We begin with an 82-residue helical minibinder, modelled against a DUF3791 domain-containing protein from Fibrobacter.

Here is the target: MDKQISWTVAAISEFAKAKALSVKQVFNYLSLFKGLDFLQEHYGAEHLLSFDDAVDDLTAICQRNGGQIR

And here is the starting design: MTLLEIAFKLFVFILLMGLNSKDPEEKKAIDQLKEASPFPYADNIEAAKKVRSVAHDGFVKNAAQELVEVLKGLKAEQEAAQ

Predicted starting complex, target first:
Amino acid sequence: MDKQISWTVAAISEFAKAKALSVKQVFNYLSLFKGLDFLQEHYGAEHLLSFDDAVDDLTAICQRNGGQIR
Amino acid sequence: MTLLEIAFKLFVFILLMGLNSKDPEEKKAIDQLKEASPFPYADNIEAAKKVRSVAHDGFVKNAAQELVEVLKGLKAEQEAAQ
């Protein structure tokens, strides 16, 4: 099992829980506003953080790229 | 966007959609794809074809088909680099 793919799935699932959105909605949002690119490119640092920290980083990156979210 | 970046996103999407699958055949196929993850490509291609075959959701079927094509492309790139 590829550790990066597994961690990314878990992080996105946690983001969906935190934002009270479906995983399909979250995947589309993250794809549009560079959140998925961020997780792929920054896995090395992000997988060492808590999921709460990763969710915060995702929120900040996506908002900076034009995505509205709470 | 490279084939590897596309494959990563397709893997993530399919595995996410499979988290709540209620069909044992679909879940088994997605679990096998998860275990085959991107290397070696031959096992991944066959696992993606199985997901395409058994998935109920049209978006999952389409993603699995796209993943088959992307993995074939990655295999061809790997062989050309040798």
């Amino acid at each position: 099992m590829d550790k990066q793919i597994s961690w990314t799935v878990a992080a996105i699932s946690e983001f969906a829980k935190a934002k009270a959105l479906s995983v399909k909605q979250v995947f589309n949002y993250l794809s549009l506003f560079k959140g998925l690119d961020f997780l792929q490119e920054h896995y090395g640092a992000e997988h060492l953080l808590s999921f709460d920290d990763a969710v915060d980083d995702l929120t900040a990156i996506c908002q900076r790229n034009g995505g509205q979210i709470r | 966007m490279t084939l590897l970046e596309i494959a990563f996103k397709l893997f993530v999407f399919i595995l996410l959609m499979g988290l709540n699958s209620k069909d044992p055949e679909e879940k088994k196929a997605i679990d096998q794809l998860k275990e085959a993850s991107p290397f070696p490509y031959a096992d991944n291609i066959e696992a993606a074809k199985k997901v395409r075959s058994v998935a109920h959701d049209g978006f999952v079927k389409n993603a699995a088909q796209e993943l088959v094509e992307v993995l074939k492309g990655l295999k061809a790139e790997q062989e050309a680099a040798q």

Every structure and every verdict on binding here comes from computation, with no experimental measurement behind it.

The binder lays its first helix against a largely helical surface. Binder F8 rests on target Q4, I5, T8 and Q40, while binder F11, V12, F13, L15, L16 and L19 cover a mostly hydrophobic patch made of target I5, T8, V9, I12, V23 and F27. Binder K9 lies against target L36 and forms a salt bridge with target D37. From other helices, binder K34 reaches target M1 and binder F59 meets target K24.

Each step alters the parent sequence, meaning the best design so far, and is compared with it.

## Step 1: E5M and L16R

Predicted affinity for the E5M, L16R variant goes down sharply. Binder E5 only grazes target Q40, but binder L16 sits among target V9, I12, V23 and F27. The variant has no reliable pose. Burying arginine's charge among those hydrophobic groups is a plausible cause, though the substitutions are not separated. Neither is kept.

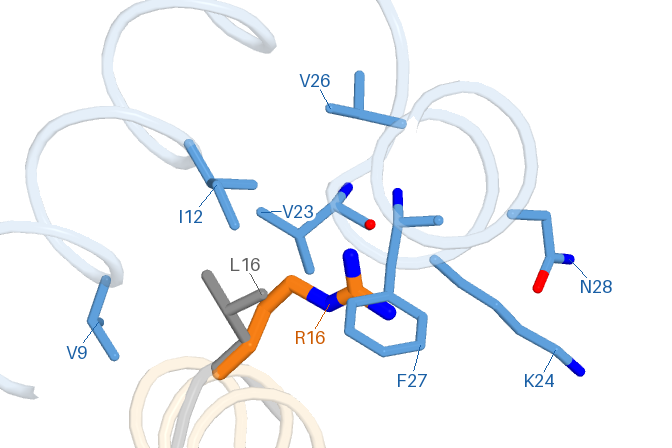
L16R is overlaid on the parent's pose near target V9, I12, V23 and F27, with the old side chain gray, the new one orange and target residues blue. Only one of the repeated predictions is pictured each time, with dashes for its possible hydrogen bonds; a bond that most other predictions lack is treated as absent in the text.

## Step 2: N20E

N20E is predicted to enhance affinity. The asparagine has no stable partner, whereas glutamate lies against target V23, perhaps because it reaches farther. Although binder L16 loses touch with target F27, E20 joins the parent sequence.

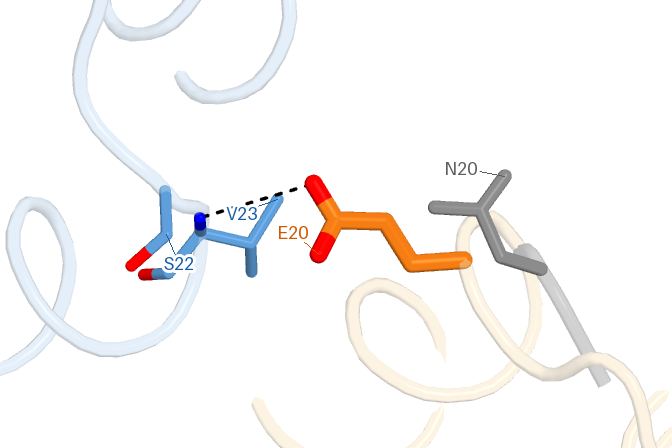
N20E is shown beside target S22 and V23.

## Step 3: V12A and K34R

V12A and K34R together shift modelled binding very unfavorably. Binder V12 packs against target T8 and F27, while alanine merely brushes target V9 and F27. Neither residue at binder position 34 holds a contact here, so I suspect a gap left by the smaller alanine. A new salt bridge from binder D57 to target K24 does not rescue the pair, and we drop it.

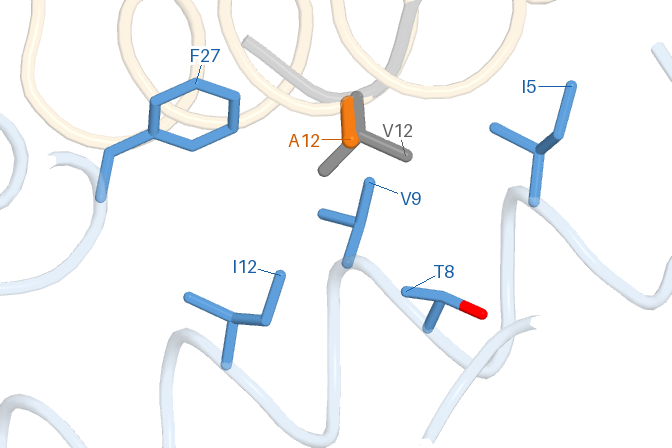
V12A is shown among target T8, V9 and F27.

## Step 4: F8I and L15V

With F8I and L15V, we expect a much worse binder. Valine at position 15 still meets target V9, but isoleucine at position 8 trades target Q4, I5, T8 and Q40 for M1. Losing the broad aromatic ring may be the larger cost. Binder E5 and K9 pick up target Q40, and binder V12 picks up target I5, yet the parent sequence stands.

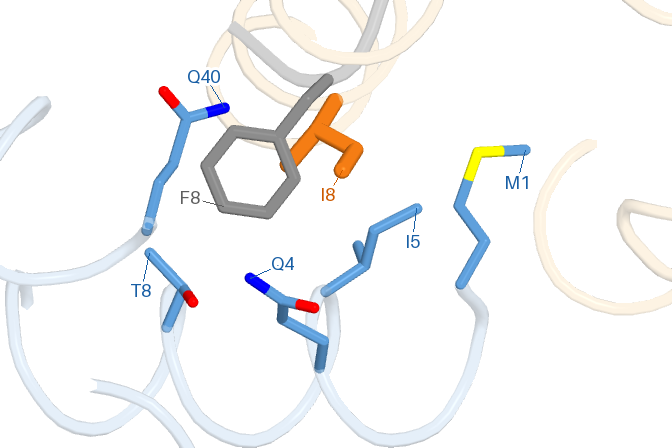
F8I is shown with target M1, Q4, I5, T8 and Q40.

## Step 5: V12F and L16W

Per the model, V12F with L16W probably lowers affinity a great deal. In the parent sequence, valine fits against target T8 and F27, and leucine against target V9, I12, S13 and V23. With both enlarged, no dependable pose emerges. Crowding is a reasonable guess, and we keep neither.

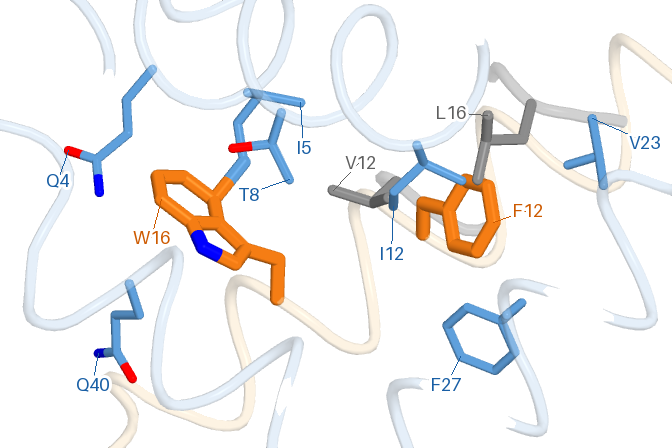
V12F and L16W are shown with target T8, I12, V23 and F27.

## Step 6: F59D

The predicted outcome of F59D is a gain in binding. On the binder's fourth helix, phenylalanine simply leans on target K24. Aspartate keeps that contact and adds a salt bridge, and binder D57, in the nearby loop, now pairs with the same lysine. Matching its positive charge seems the likely benefit. We carry D59 forward.

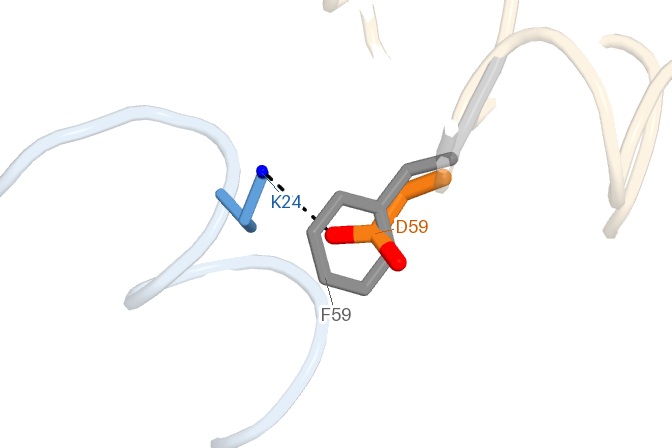
F59D is shown next to target K24.

## Step 7: M17F

Predicted affinity for the M17F variant stays about the same. The methionine, on the first helix, rests against target K24, while phenylalanine only skims target V23. That exchange apparently matters little, and M17 remains.

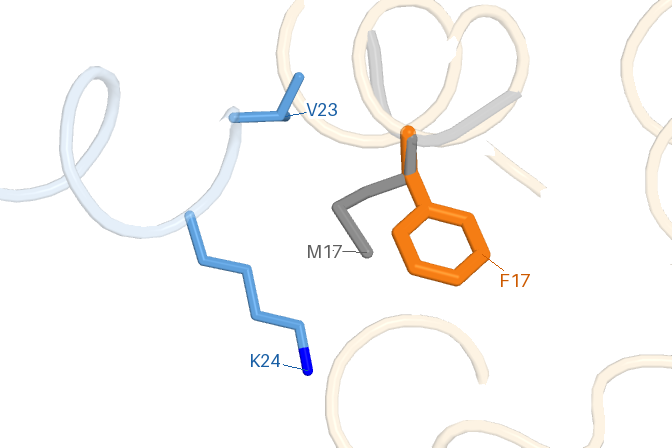
M17F is shown near target V23 and K24.

## Step 8: L16F

L16F is predicted to reduce affinity greatly. The ring retains leucine's contacts with target I12, S13 and V23 and reaches V26, but gives up V9 and F27. Binder V12 loses those same partners, suggesting that the extra bulk pries the helix away. New contacts from binder M17 to target V23, and between the backbones of binder K34 and target M1, do not compensate. Leucine stays.

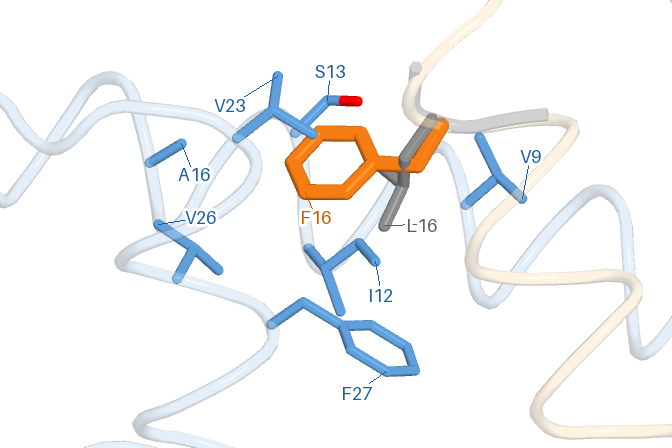
L16F is shown among target V9, I12, S13, V23, V26 and F27.

## Step 9: V12S and M17A

Placed in the parent sequence, V12S and M17A shift computed binding strongly for the worse. Valine's packing against target T8, V9 and F27 fades to glancing contact with the small, polar serine. Alanine at position 17 lets go of target K24, which binder F13 now touches. Since M17F loses that contact harmlessly, position 12 is the likelier culprit. Both substitutions are set aside.

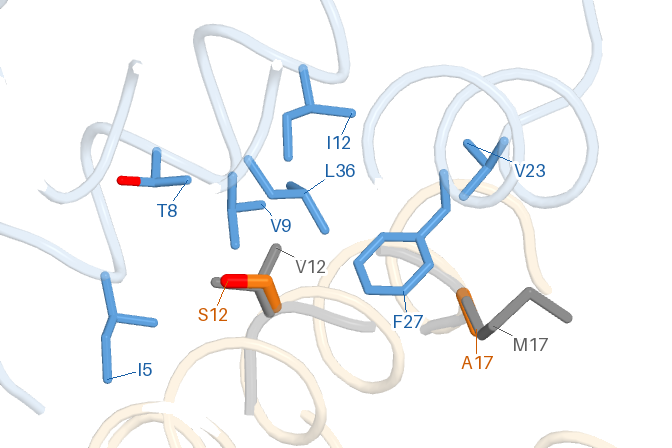
V12S and M17A are shown with target T8, V9, V23 and F27.

## Step 10: F8I

F8I on its own is predicted to make a worse binder. Again isoleucine meets target M1 in place of Q4, I5, T8 and Q40. With the substitution isolated, we can infer that a branched aliphatic side chain covers this surface less well than a flat ring. We retain F8.

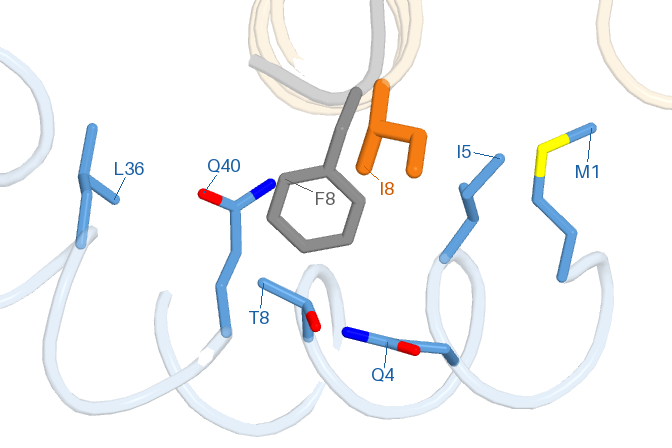
F8I is shown near target M1, Q4, I5, T8, L36 and Q40.

## Step 11: P38A

Per the model, P38A probably does not alter affinity. Proline and alanine alike only graze target D2 from a binder loop, so there seems little at stake. The parent sequence is unchanged.

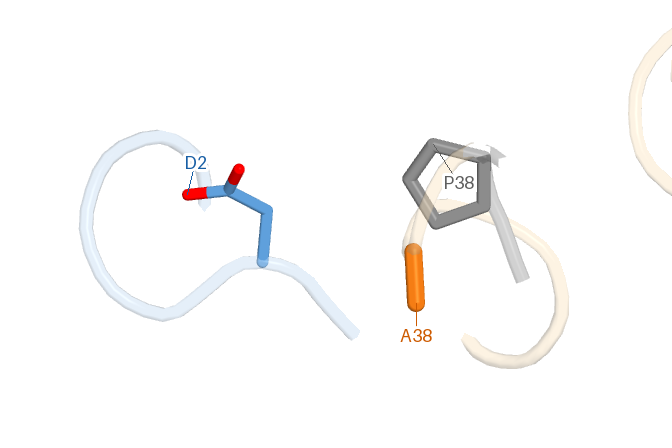
P38A is shown beside target D2.

## Step 12: L33F

The outcome of L33F is no real change in predicted binding. Neither side chain at this second-helix position steadily engages the target, which may be why the added bulk is tolerated. We stay with leucine.

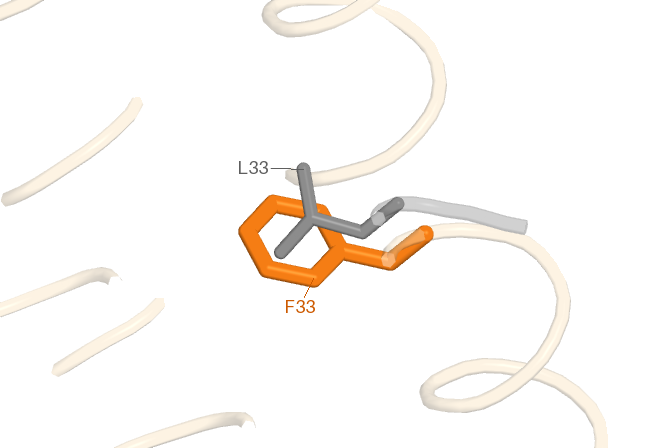
L33F is shown with no target residue near enough to draw.

## Step 13: K9R and S37L

Predicted affinity for the K9R, S37L variant goes up. Arginine preserves lysine's contact with target L36 and salt bridge to target D37, and adds a hydrogen bond to target Q40. On the second helix, leucine replaces an unengaged serine and settles against target D2 and I5. Binder L4 also gains target M1. Arginine's extra hydrogen-bond donors, leucine's nonpolar surface, or both could be responsible. Both substitutions enter the parent sequence.

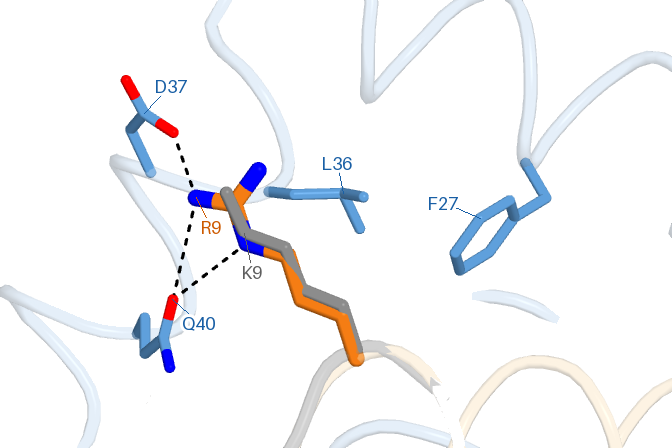
K9R is shown with target F27, L36, D37 and Q40.

## Step 14: L37K and D59Y

L37K with D59Y is predicted to reduce affinity. Lysine at position 37 abandons target D2 and I5. Tyrosine still touches target K24 but has no charge to pair with it, and the salt bridge from binder D57 disappears too. Either loss could explain the decline, and neither substitution is kept.

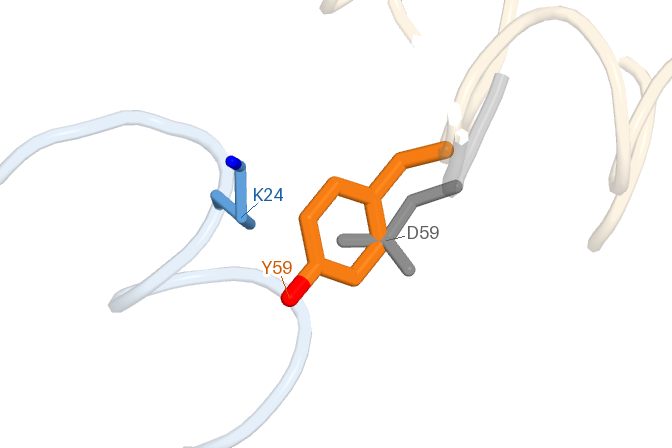
D59Y is shown next to target K24.

## Step 15: F13S and D57V

F13S and D57V shift modelled binding very unfavorably. They remove the ring that lies against target F27 and a carboxylate that pairs with target K24. The variant cannot be placed with confidence, so contacts cannot tell us which matters more. The parent sequence holds.

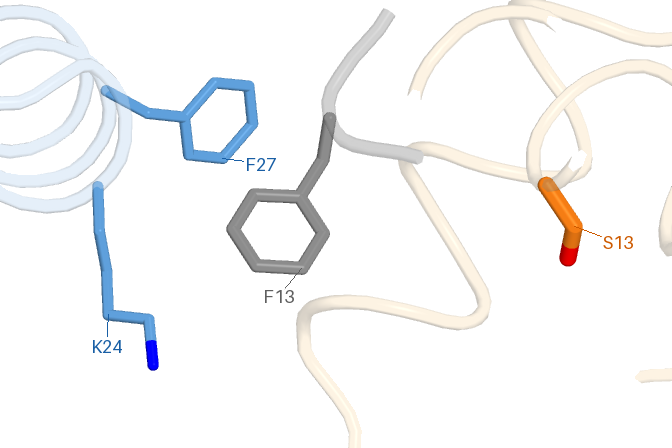
F13S is overlaid on the parent's pose near target K24 and F27.

## Step 16: R9H and L16Q

With R9H and L16Q, we expect a far worse binder. No trustworthy pose emerges, so we reason from the parent sequence. Histidine is shorter than arginine and mostly neutral, a doubtful partner for target D37 and Q40. Glutamine brings a polar amide to leucine's place among target V9, I12 and V23. We discard both.

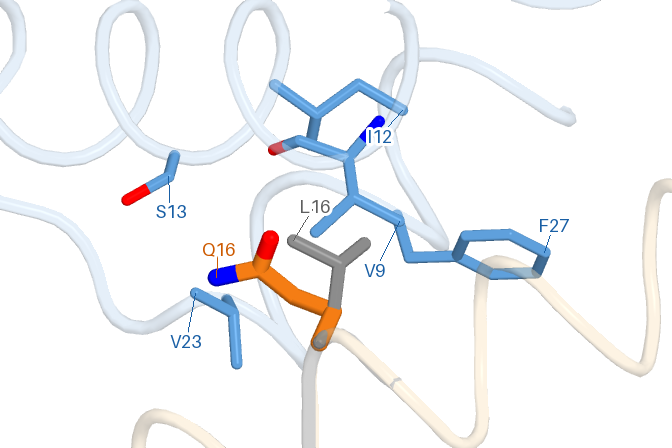
L16Q is overlaid on the parent's pose among target V9, I12, S13, V23 and F27.

## What this target wants

The best design overall carries K9R, N20E, S37L and F59D. It is predicted to bind far better than the start, with a confidently modelled interface.

Here is its sequence: MTLLEIAFRLFVFILLMGLESKDPEEKKAIDQLKEALPFPYADNIEAAKKVRSVAHDGDVKNAAQELVEVLKGLKAEQEAAQ

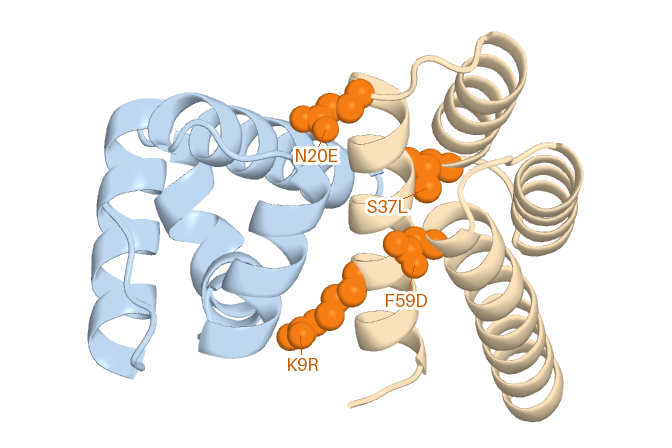
The final complex is shown with the target pale blue, the binder pale orange and the side chains that differ from the start as orange spheres.

The predictions favor a closely fitted hydrophobic face on the binder's first helix. That means an aromatic F8 over target Q4, I5, T8 and Q40, a compact V12 against target I5, T8, V9 and F27, and L16 among target V9, I12, S13 and V23. Binder F11, F13 and L15 complete the face, on target I5, F27 and V9 respectively.

Around it, they favor acidic binder residues at 57 and 59 for target K24, and glutamate at 20, which in the final model lies against target S22 and V23 and hydrogen-bonds to the V23 backbone. Arginine at 9, facing target D37 and Q40, and leucine at 37, covering target D2 and I5, are favored as a pair.

They argue against swapping the ring at 8 for isoleucine or putting an aromatic at 16. With less certainty, since those substitutions come in pairs, they also disfavor resizing V12, making positions 12, 13 or 16 polar, and removing the acids near target K24. The single substitutions at binder positions 17, 33 and 38 make little predicted difference.